Interviewer: A tyrosine on one helix of our target, a DUF2169 domain-containing protein, meets both interface helices of the starting 67-residue minibinder.

The target is: MYDHSEQGTTERGTCHQAPGCGLDRGVTGPFLGESMMLGEGLFANGRPEYDKEPGTGTTGAKALITVKAAPQPYANHGDTVCVAGLRLTDSGPEWIRLYPIPFRYLEADAKFKKYDVVKMKITPASKDRRPESYTPVLSSLSIDSHLDPWKPRHPHVYPLVGAFNSCELYSRALDGSAGPSLAAVVPADIDKLELGLFDGWTPAQQAKMEAHLHQDTLFGPKTDKSILSPPRFEGHYRYRCAARTCKGHRQGLLDWEFTELQRRHKADTDEAAKAAIQKRFLDQLCAPAREPVFFLGNQLKRPQAFGVLGIYAAAP

The starting binder is: MRVRDRLNDRDRRITELGLRWARVMRAASPPDSDEDRELLLAFLPAMAARYRRRGYDVTVDEVEADI

Predicted starting complex, target first:
């Protein structure tokens, strides 16, 4: 599901994702000889980097899981998790999005962790035209191995880091240019993690969960899974990306671990719970000495609206 | 000519990041660790493949010379 940051219209009204976010078309000025590359975007080598894979039907995949986004309401299973990772191929790693995954309903031996290598059969997503999106055949999913931090992960992650900065992602999405929906960006200057109370599920989200509950009682297995509770807080990082003229970004934190940390602090005051979140998601994970990398993903209906799906440490 | 000198400014900044990661992998103690050497050897082809995908004609040996 594509609901994270769905309330970004309010955020856009107050967010400074301005057209001048470091990558305006003014860069096509006289400082470039034949100004070929700026008219074609930031990586103008003539290759369509983000066309959907031309294959049809089911094929095998081996993926290093790097992202588990917070569960979102979904009519078919009550909730679903957007999972992303690196498809391991002979020509190097490629982003892959696996959706939908009813993670809470998977068998225990199929509940993979971040940085597990999983095998499964996949089919190009039929209702999601983003180039990285696939529907997994859940019955084929198996956990192959796990990569420990740090060094074993680096050869797989590095090839994708910094291929785009956040300004490029935003501008390509706005002008309809082909571009990625998943990226690893360098947050050159992280100002803060803003925390506020979450307003709860929208009526549409509530209806999706209720439709699943009704279907469960009529036809499905007799499971007593509750309706997905909304998170207590929403969070947004404010940061500048690696673009020289970046004026800043405000992006939602959508990592499932953010939701789980909040749940563990459910008995705490708002201030104590926020302090625990700040300690983990800013002071620890974003410490400059760790050289943090943001894994970003966008929304299907609002491709310019990227959120932070995870934080990767390049150094211990 | 070094690979880094053939890159545009944007790709050069990415190369600097890769060089830092390669140094971390090489500088593990002890410096001749088999595990760290194997990880570095896996890293160099990943760097070279990335440059080739961006249209630069480089070899693994040329990437290693920059490190």
């Amino acid at each position: 599901m594509y609901d994270h940051s769905e309330q970004g219209t309010t955020e856009r009204g107050t967010c400074h994702q301005a057209p001048g976010c470091g990558l305006d078309r003014g860069v096509t000025g006289p400082f470039l000889g034949e100004s070929m590359m700026l008219g074609e975007g930031l990586f103008a080598n003539g290759r369509p980097e983000y066309d959907k894979e031309p294959g049809t039907g089911t094929t095998g995949a081996k993926a290093l899981i790097t992202v588990k986004a917070a569960p979102q309401p979904y009519a078919n299973h009550g909730d679903t998790v957007c999972v992303a990772g690196l498809r391991l191929t002979d020509s190097g790693p490629e982003w892959i999005r696996l959706y939908p995954i009813p993670f809470r309903y998977l068998e225990a031996d199929a509940k993979f962790k971040k940085y597990d290598v999983v095998k499964m059969k996949i089919t190009p997503a039929s209702k999601d035209r983003r180039p990285e999106s696939y529907t997994p055949v859940l019955s084929s999913l198996s956990i192959d191995s796990h990569l420990d931090p740090w060094k074993p992960r680096h050869p797989h992650v590095y090839p994708l880091v910094g291929a785009f900065n956040s300004c490029e992602l935003y501008s390509r999405a706005l002008d309809g240019s082909a571009g990625p929906s998943l990226a690893a960006v360098v947050p050159a200057d992280i100002d803060k993690l803003e925390l506020g109370l979450f307003d709860g599920w929208t009526p549409a989200q509530q209806a999706k969960m209720e439709a699943h509950l009704h279907q469960d009682t009529l036809f499905g297995p007799k499971t007593d899974k509750s309706i997905l509770s909304p998170p207590r807080f929403e969070g947004h990082y404010r940061y500048r990306c690696a673009a020289r003229t970046c004026k800043g970004h405000r992006q939602g934190l959508l990592d499932w671990e953010f939701t789980e940390l909040q749940r563990r602090h459910k008995a705490d005051t708002d201030e104590a719970a926020k302090a625990a979140i700040q300690k983990r998601f800013l002071d620890q994970l974003c410490a400059p000495a760790r050289e943090p990398v943001f894994f970003l993903g966008n929304q299907l209906k609002r491709p310019q609206a990227f959120g932070v799906l995870g934080i990767y440490a390049a150094a211990p | 000519m070094r690979v880094r000198d053939r890159l545009n400014d944007r790709d050069r900044r990415i190369t600097e990041l890769g060089l830092r990661w390669a140094r971390v992998m090489r500088a593990a103690s002890p410096p001749d660790s088999d595990e760290d050497r194997e990880l570095l050897l896996a890293f160099l082809p990943a760097m070279a493949a990335r440059y080739r995908r961006r249209g630069y004609d480089v070899t693994v040996d040329e990437v290693e010379a920059d490190i």

How do they fit together?

Designer: All structures and binding outcomes here are computed predictions, not measurements. That tyrosine, Y158, touches the binder's W21, F43 and M47. Around them, binder R10, R20 and D36 form salt bridges with target E168, E291 and K151, respectively.

Interviewer: Would you keep the binder edit D11->G or drop it?

Designer: Drop it; predicted binding suffers. D11 has no steady target contact, yet the variant finds no reliable placement. Glycine's flexibility may weaken the first helix.

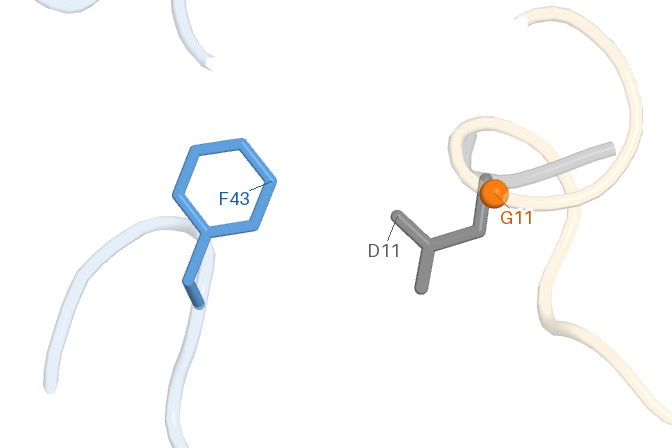
D11->G overlaid on the earlier pose, with the old side chain gray, the new residue orange and target F43 blue. Dashes in these pictures mark polar contacts in a single prediction; only those that persist from model to model count as bonds in the text.

Interviewer: After W21->F + G55->N, does the binder attach better?

Designer: No, it is predicted to attach less well, and its position becomes uncertain. W21 lies against target H154, Y158, Y312 and A314, a space that phenylalanine's smaller ring may underfill. G55 has no steady contact, but changing a loop glycine could also contribute.

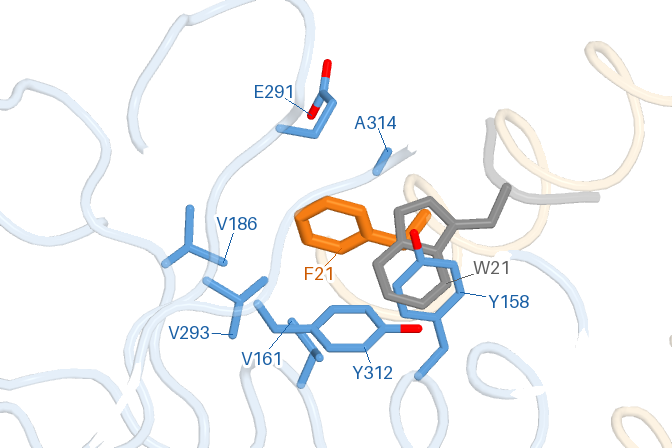
W21->F with target residues including Y158, Y312 and A314.

Interviewer: If we swap in R20->M, does the binder hold on any differently?

Designer: Yes, its modelled hold weakens, and no clear pose emerges. Uncharged methionine cannot replace the salt bridge to target E291, which probably explains the loss.

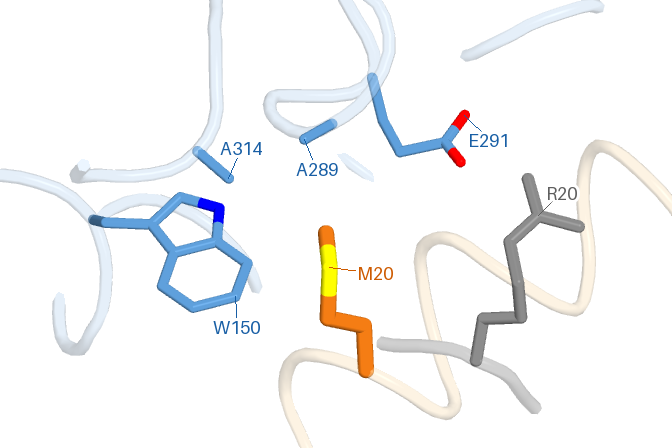
R20->M with target W150, A289, E291 and A314.

Interviewer: Is R10->V one to keep?

Designer: No, expected binding suffers. Valine cannot pair with target E168, and the binder has no dependable placement. Either the missing charge or valine's poor fit to helices could be responsible.

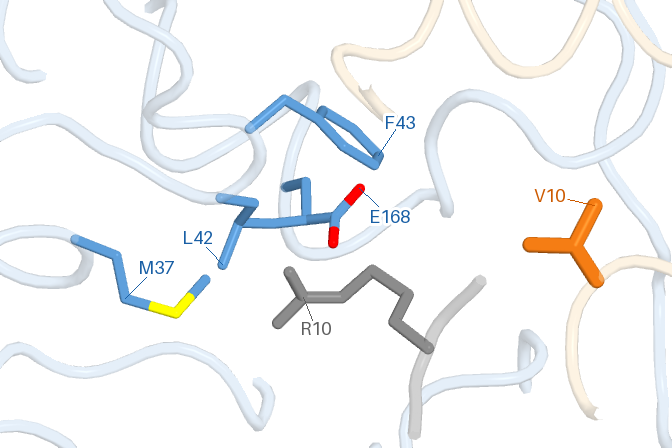
R10->V overlaid on the earlier pose, with target M37, L42, F43 and E168.

Interviewer: Does L17->P make it attach better?

Designer: No, less well in the prediction, so the start remains the running best. L17 rests against target V161, whereas the variant has no settled pose. Proline lacks the backbone hydrogen a helix needs and probably distorts this one.

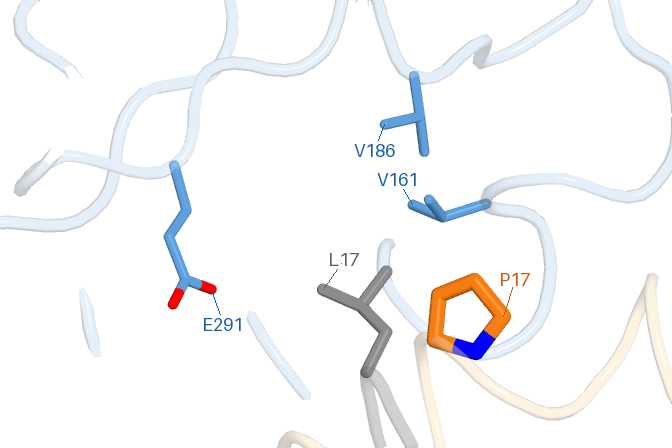
L17->P with target V161, V186 and E291.

Interviewer: Does the hold change with I14->V + V24->R?

Designer: Yes, it is predicted to hold far better, and this design becomes the running best. V24 has no steady partner, but the longer, positive arginine reaches target E291. V14 still touches target G162, though without I14's backbone hydrogen bond to Y158.

The pose shifts too: binder R13 gains a hydrogen bond to the backbone of target A242, binder L39 meets P155, and binder F43 leaves Y158. The new salt bridge is a plausible cause, but the edits arrive together.

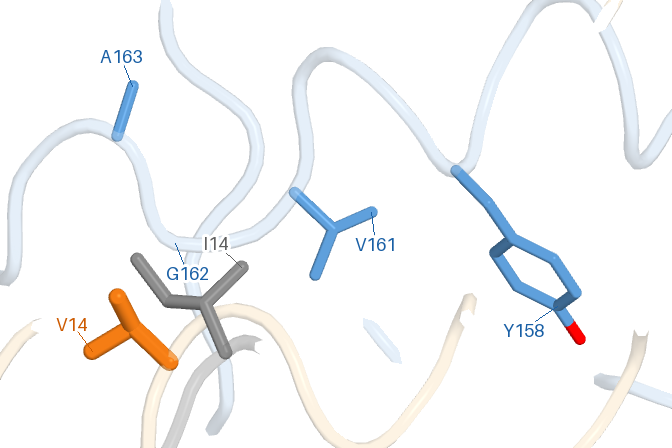
I14->V with target Y158, V161, G162 and A163.

Interviewer: From there, would you keep or drop R24->V?

Designer: Drop it; computed binding suffers badly. Restoring valine removes the bridge to target E291 and leaves the placement uncertain. Since V14 stays, this isolates arginine's advantage over valine in this design.

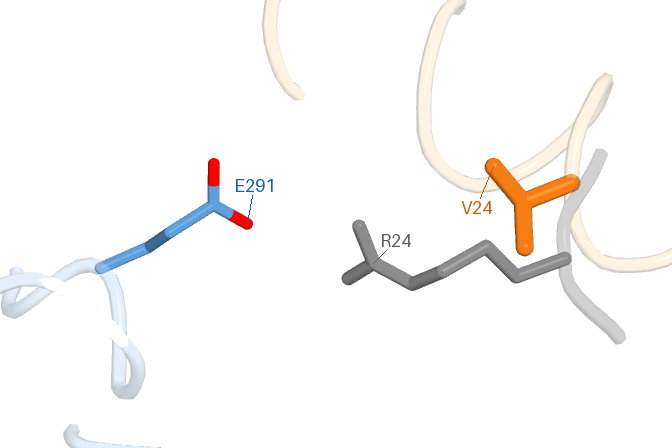
R24->V with target E291.

Interviewer: Is attachment better after L39->A?

Designer: No, it is predicted to be far worse. On the binder's second helix, leucine touches target K151 and P155, while alanine reaches only P155. A lone methyl group probably covers too little of that surface.

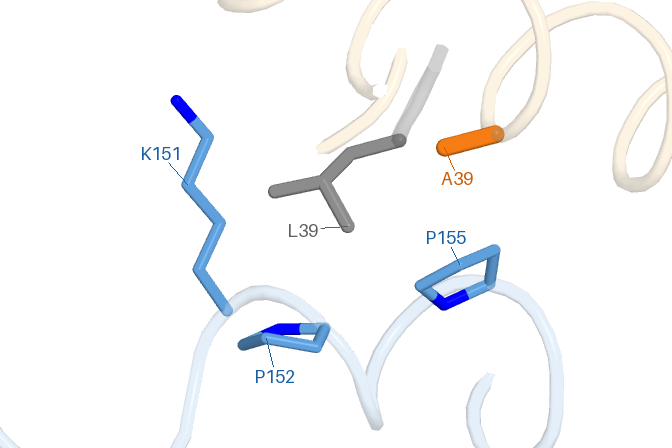
L39->A with target K151, P152 and P155.

Interviewer: And with L39->E, does it hold differently?

Designer: Yes, it loses much of its predicted hold, with no trustworthy pose. Glutamate might seem a partner for target K151, but leucine's contacts with that lysine and P155 suggest a spot that prefers nonpolar packing.

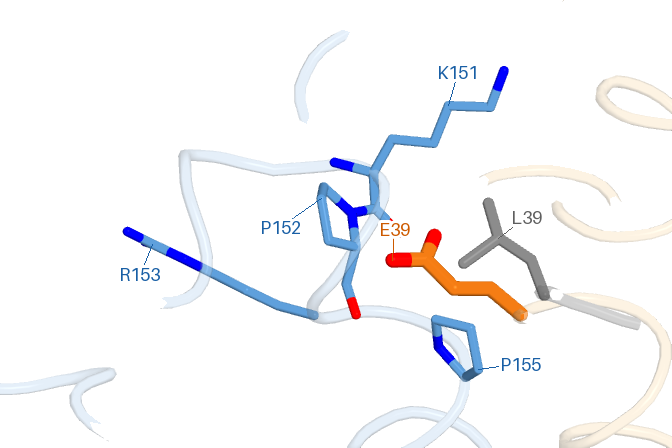
L39->E overlaid on the earlier pose, with target K151, P152, R153 and P155.

Interviewer: Would you keep R10->S + L39->E?

Designer: Drop it; modelled binding falls sharply. Position 10 trades its bridge to target E168 and hydrogen bond to A163's backbone for a hydrogen bond to A242's backbone. E39 retains only the P155 contact.

In the shifted pose, binder V14, R50 and R54 gain target V186, G162 and E168, respectively. However, binder R24 loses E291, and binder M25 and D36 lose K151. The new contacts apparently cannot compensate. L39->E is very damaging alone, so serine's share is unclear.

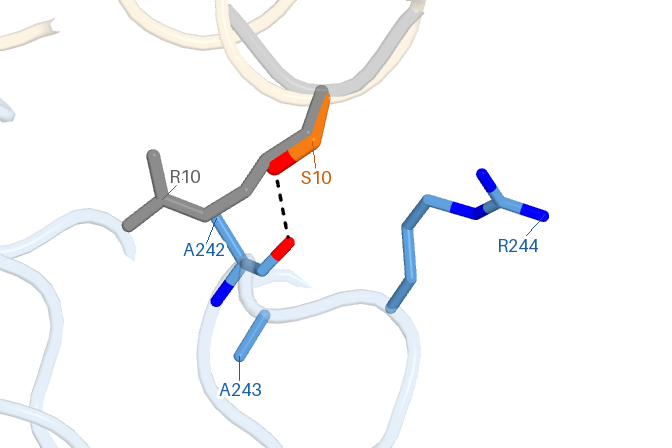
R10->S with target A242, A243 and R244, the old binder overlaid on the new pose.

Interviewer: Does the binder attach better after P45->A?

Designer: Yes, far better by prediction, making this the running best. Neither residue steadily touches the target, so the effect looks indirect: removing proline may let the second helix form more regularly.

As the pose shifts, binder V14 gains packing and a backbone hydrogen bond with target Y158, and binder R20 settles against E291. Meanwhile, binder L17, W21 and L39 lose touch with Y158, P155 and K151, respectively.

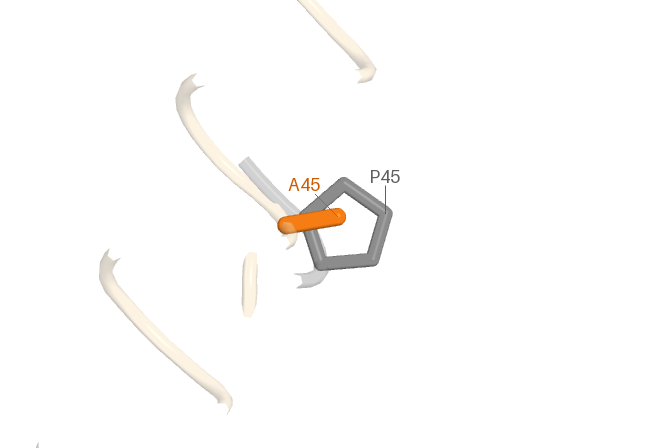
P45->A, the old binder overlaid on the new pose, with no target residue near enough to draw.

Interviewer: If we add N8->D + A28->D, is the hold different?

Designer: Yes, the expected hold is much weaker, and the pose is unresolved. A28 sits against target W150 and makes a backbone hydrogen bond to K151, so a charged aspartate may fit poorly there. N8, in a loop, has no steady contact, but its edit may share the blame.

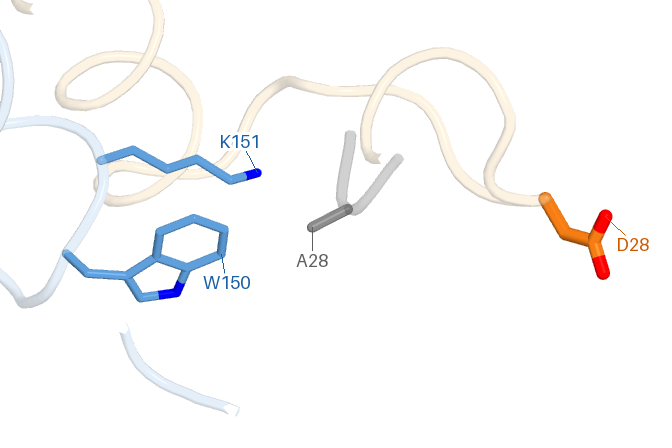
A28->D overlaid on the earlier pose, with target W150 and K151.

Interviewer: Keep or drop R10->T + R24->I?

Designer: Either way; predicted binding is about the same, so the running best stands, with both arginines. T10 gives up target A163 and E168. I24 loses the E291 bridge and a hydrogen bond to target A289's backbone, but keeps W150 and adds A315. Binder L39 also regains K151. Nonpolar packing may offset the lost polar contacts, and neither arginine appears indispensable here.

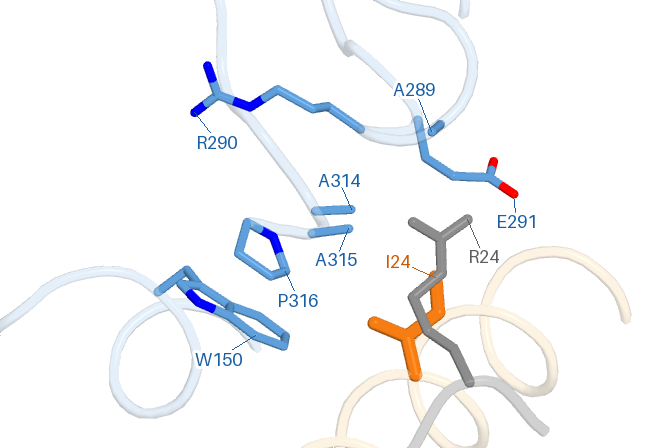
R24->I with target residues including W150, A289, E291 and A315.

Interviewer: After T15->Y, does it attach better?

Designer: Yes, it is predicted to attach better, and the edit joins the running best. Both threonine and tyrosine only graze target Y158, so direct contact explains little. Binder Y51 now rests against Y158, which suggests the larger ring helps by positioning nearby side chains.

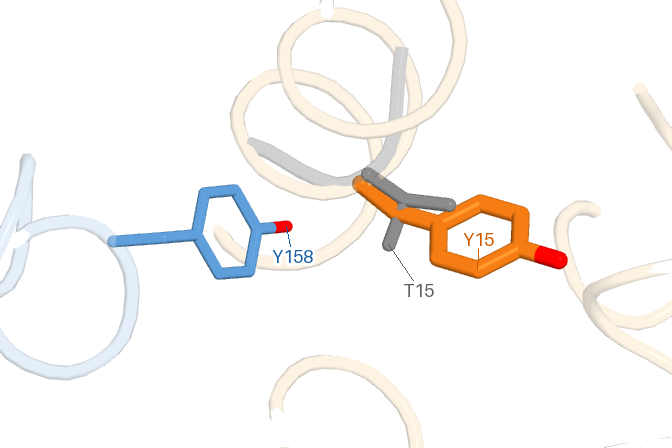
T15->Y with target Y158.

Interviewer: Which design is best overall?

Designer: The one carrying I14->V + T15->Y + V24->R + P45->A. It has a confidently modelled interface and is predicted to bind far better than the start.

Its sequence is: MRVRDRLNDRDRRVYELGLRWARRMRAASPPDSDEDRELLLAFLAAMAARYRRRGYDVTVDEVEADI

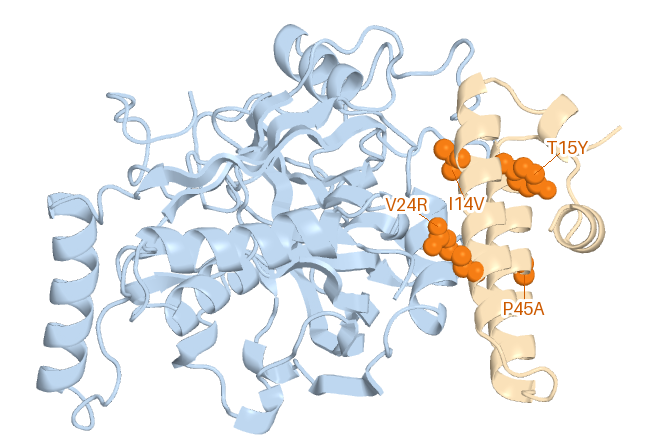
The final complex, with the target pale blue, the binder pale orange and side chains that differ from the start as orange spheres.

Interviewer: So what does this target want from a binder?

Designer: The predictions favor aromatic and nonpolar side chains around target Y158, supplied by binder V14, W21, F43, M47 and Y51, with tyrosine at 15 on the fringe. Binder R50 adds hydrogen bonds to the backbone of target Y158 and V161.

Around that core, they favor complementary charges: binder R20 and R24 with target E291, R10 with target E168, and D36 with target K151. Threonine at 10 and isoleucine at 24 are tolerated together in a design containing A45. On the second helix, they prefer leucine at 39 to a small or acidic residue, and alanine at 45 to proline.

They argue against proline at 17, glycine at 11, methionine at 20 and valine at 10 or 24. Phenylalanine at 21 and aspartate at 28 are also suspect, though each appears only alongside another edit. Even at positions with no steady target contact, the predictions favor residues that support the binder's helices.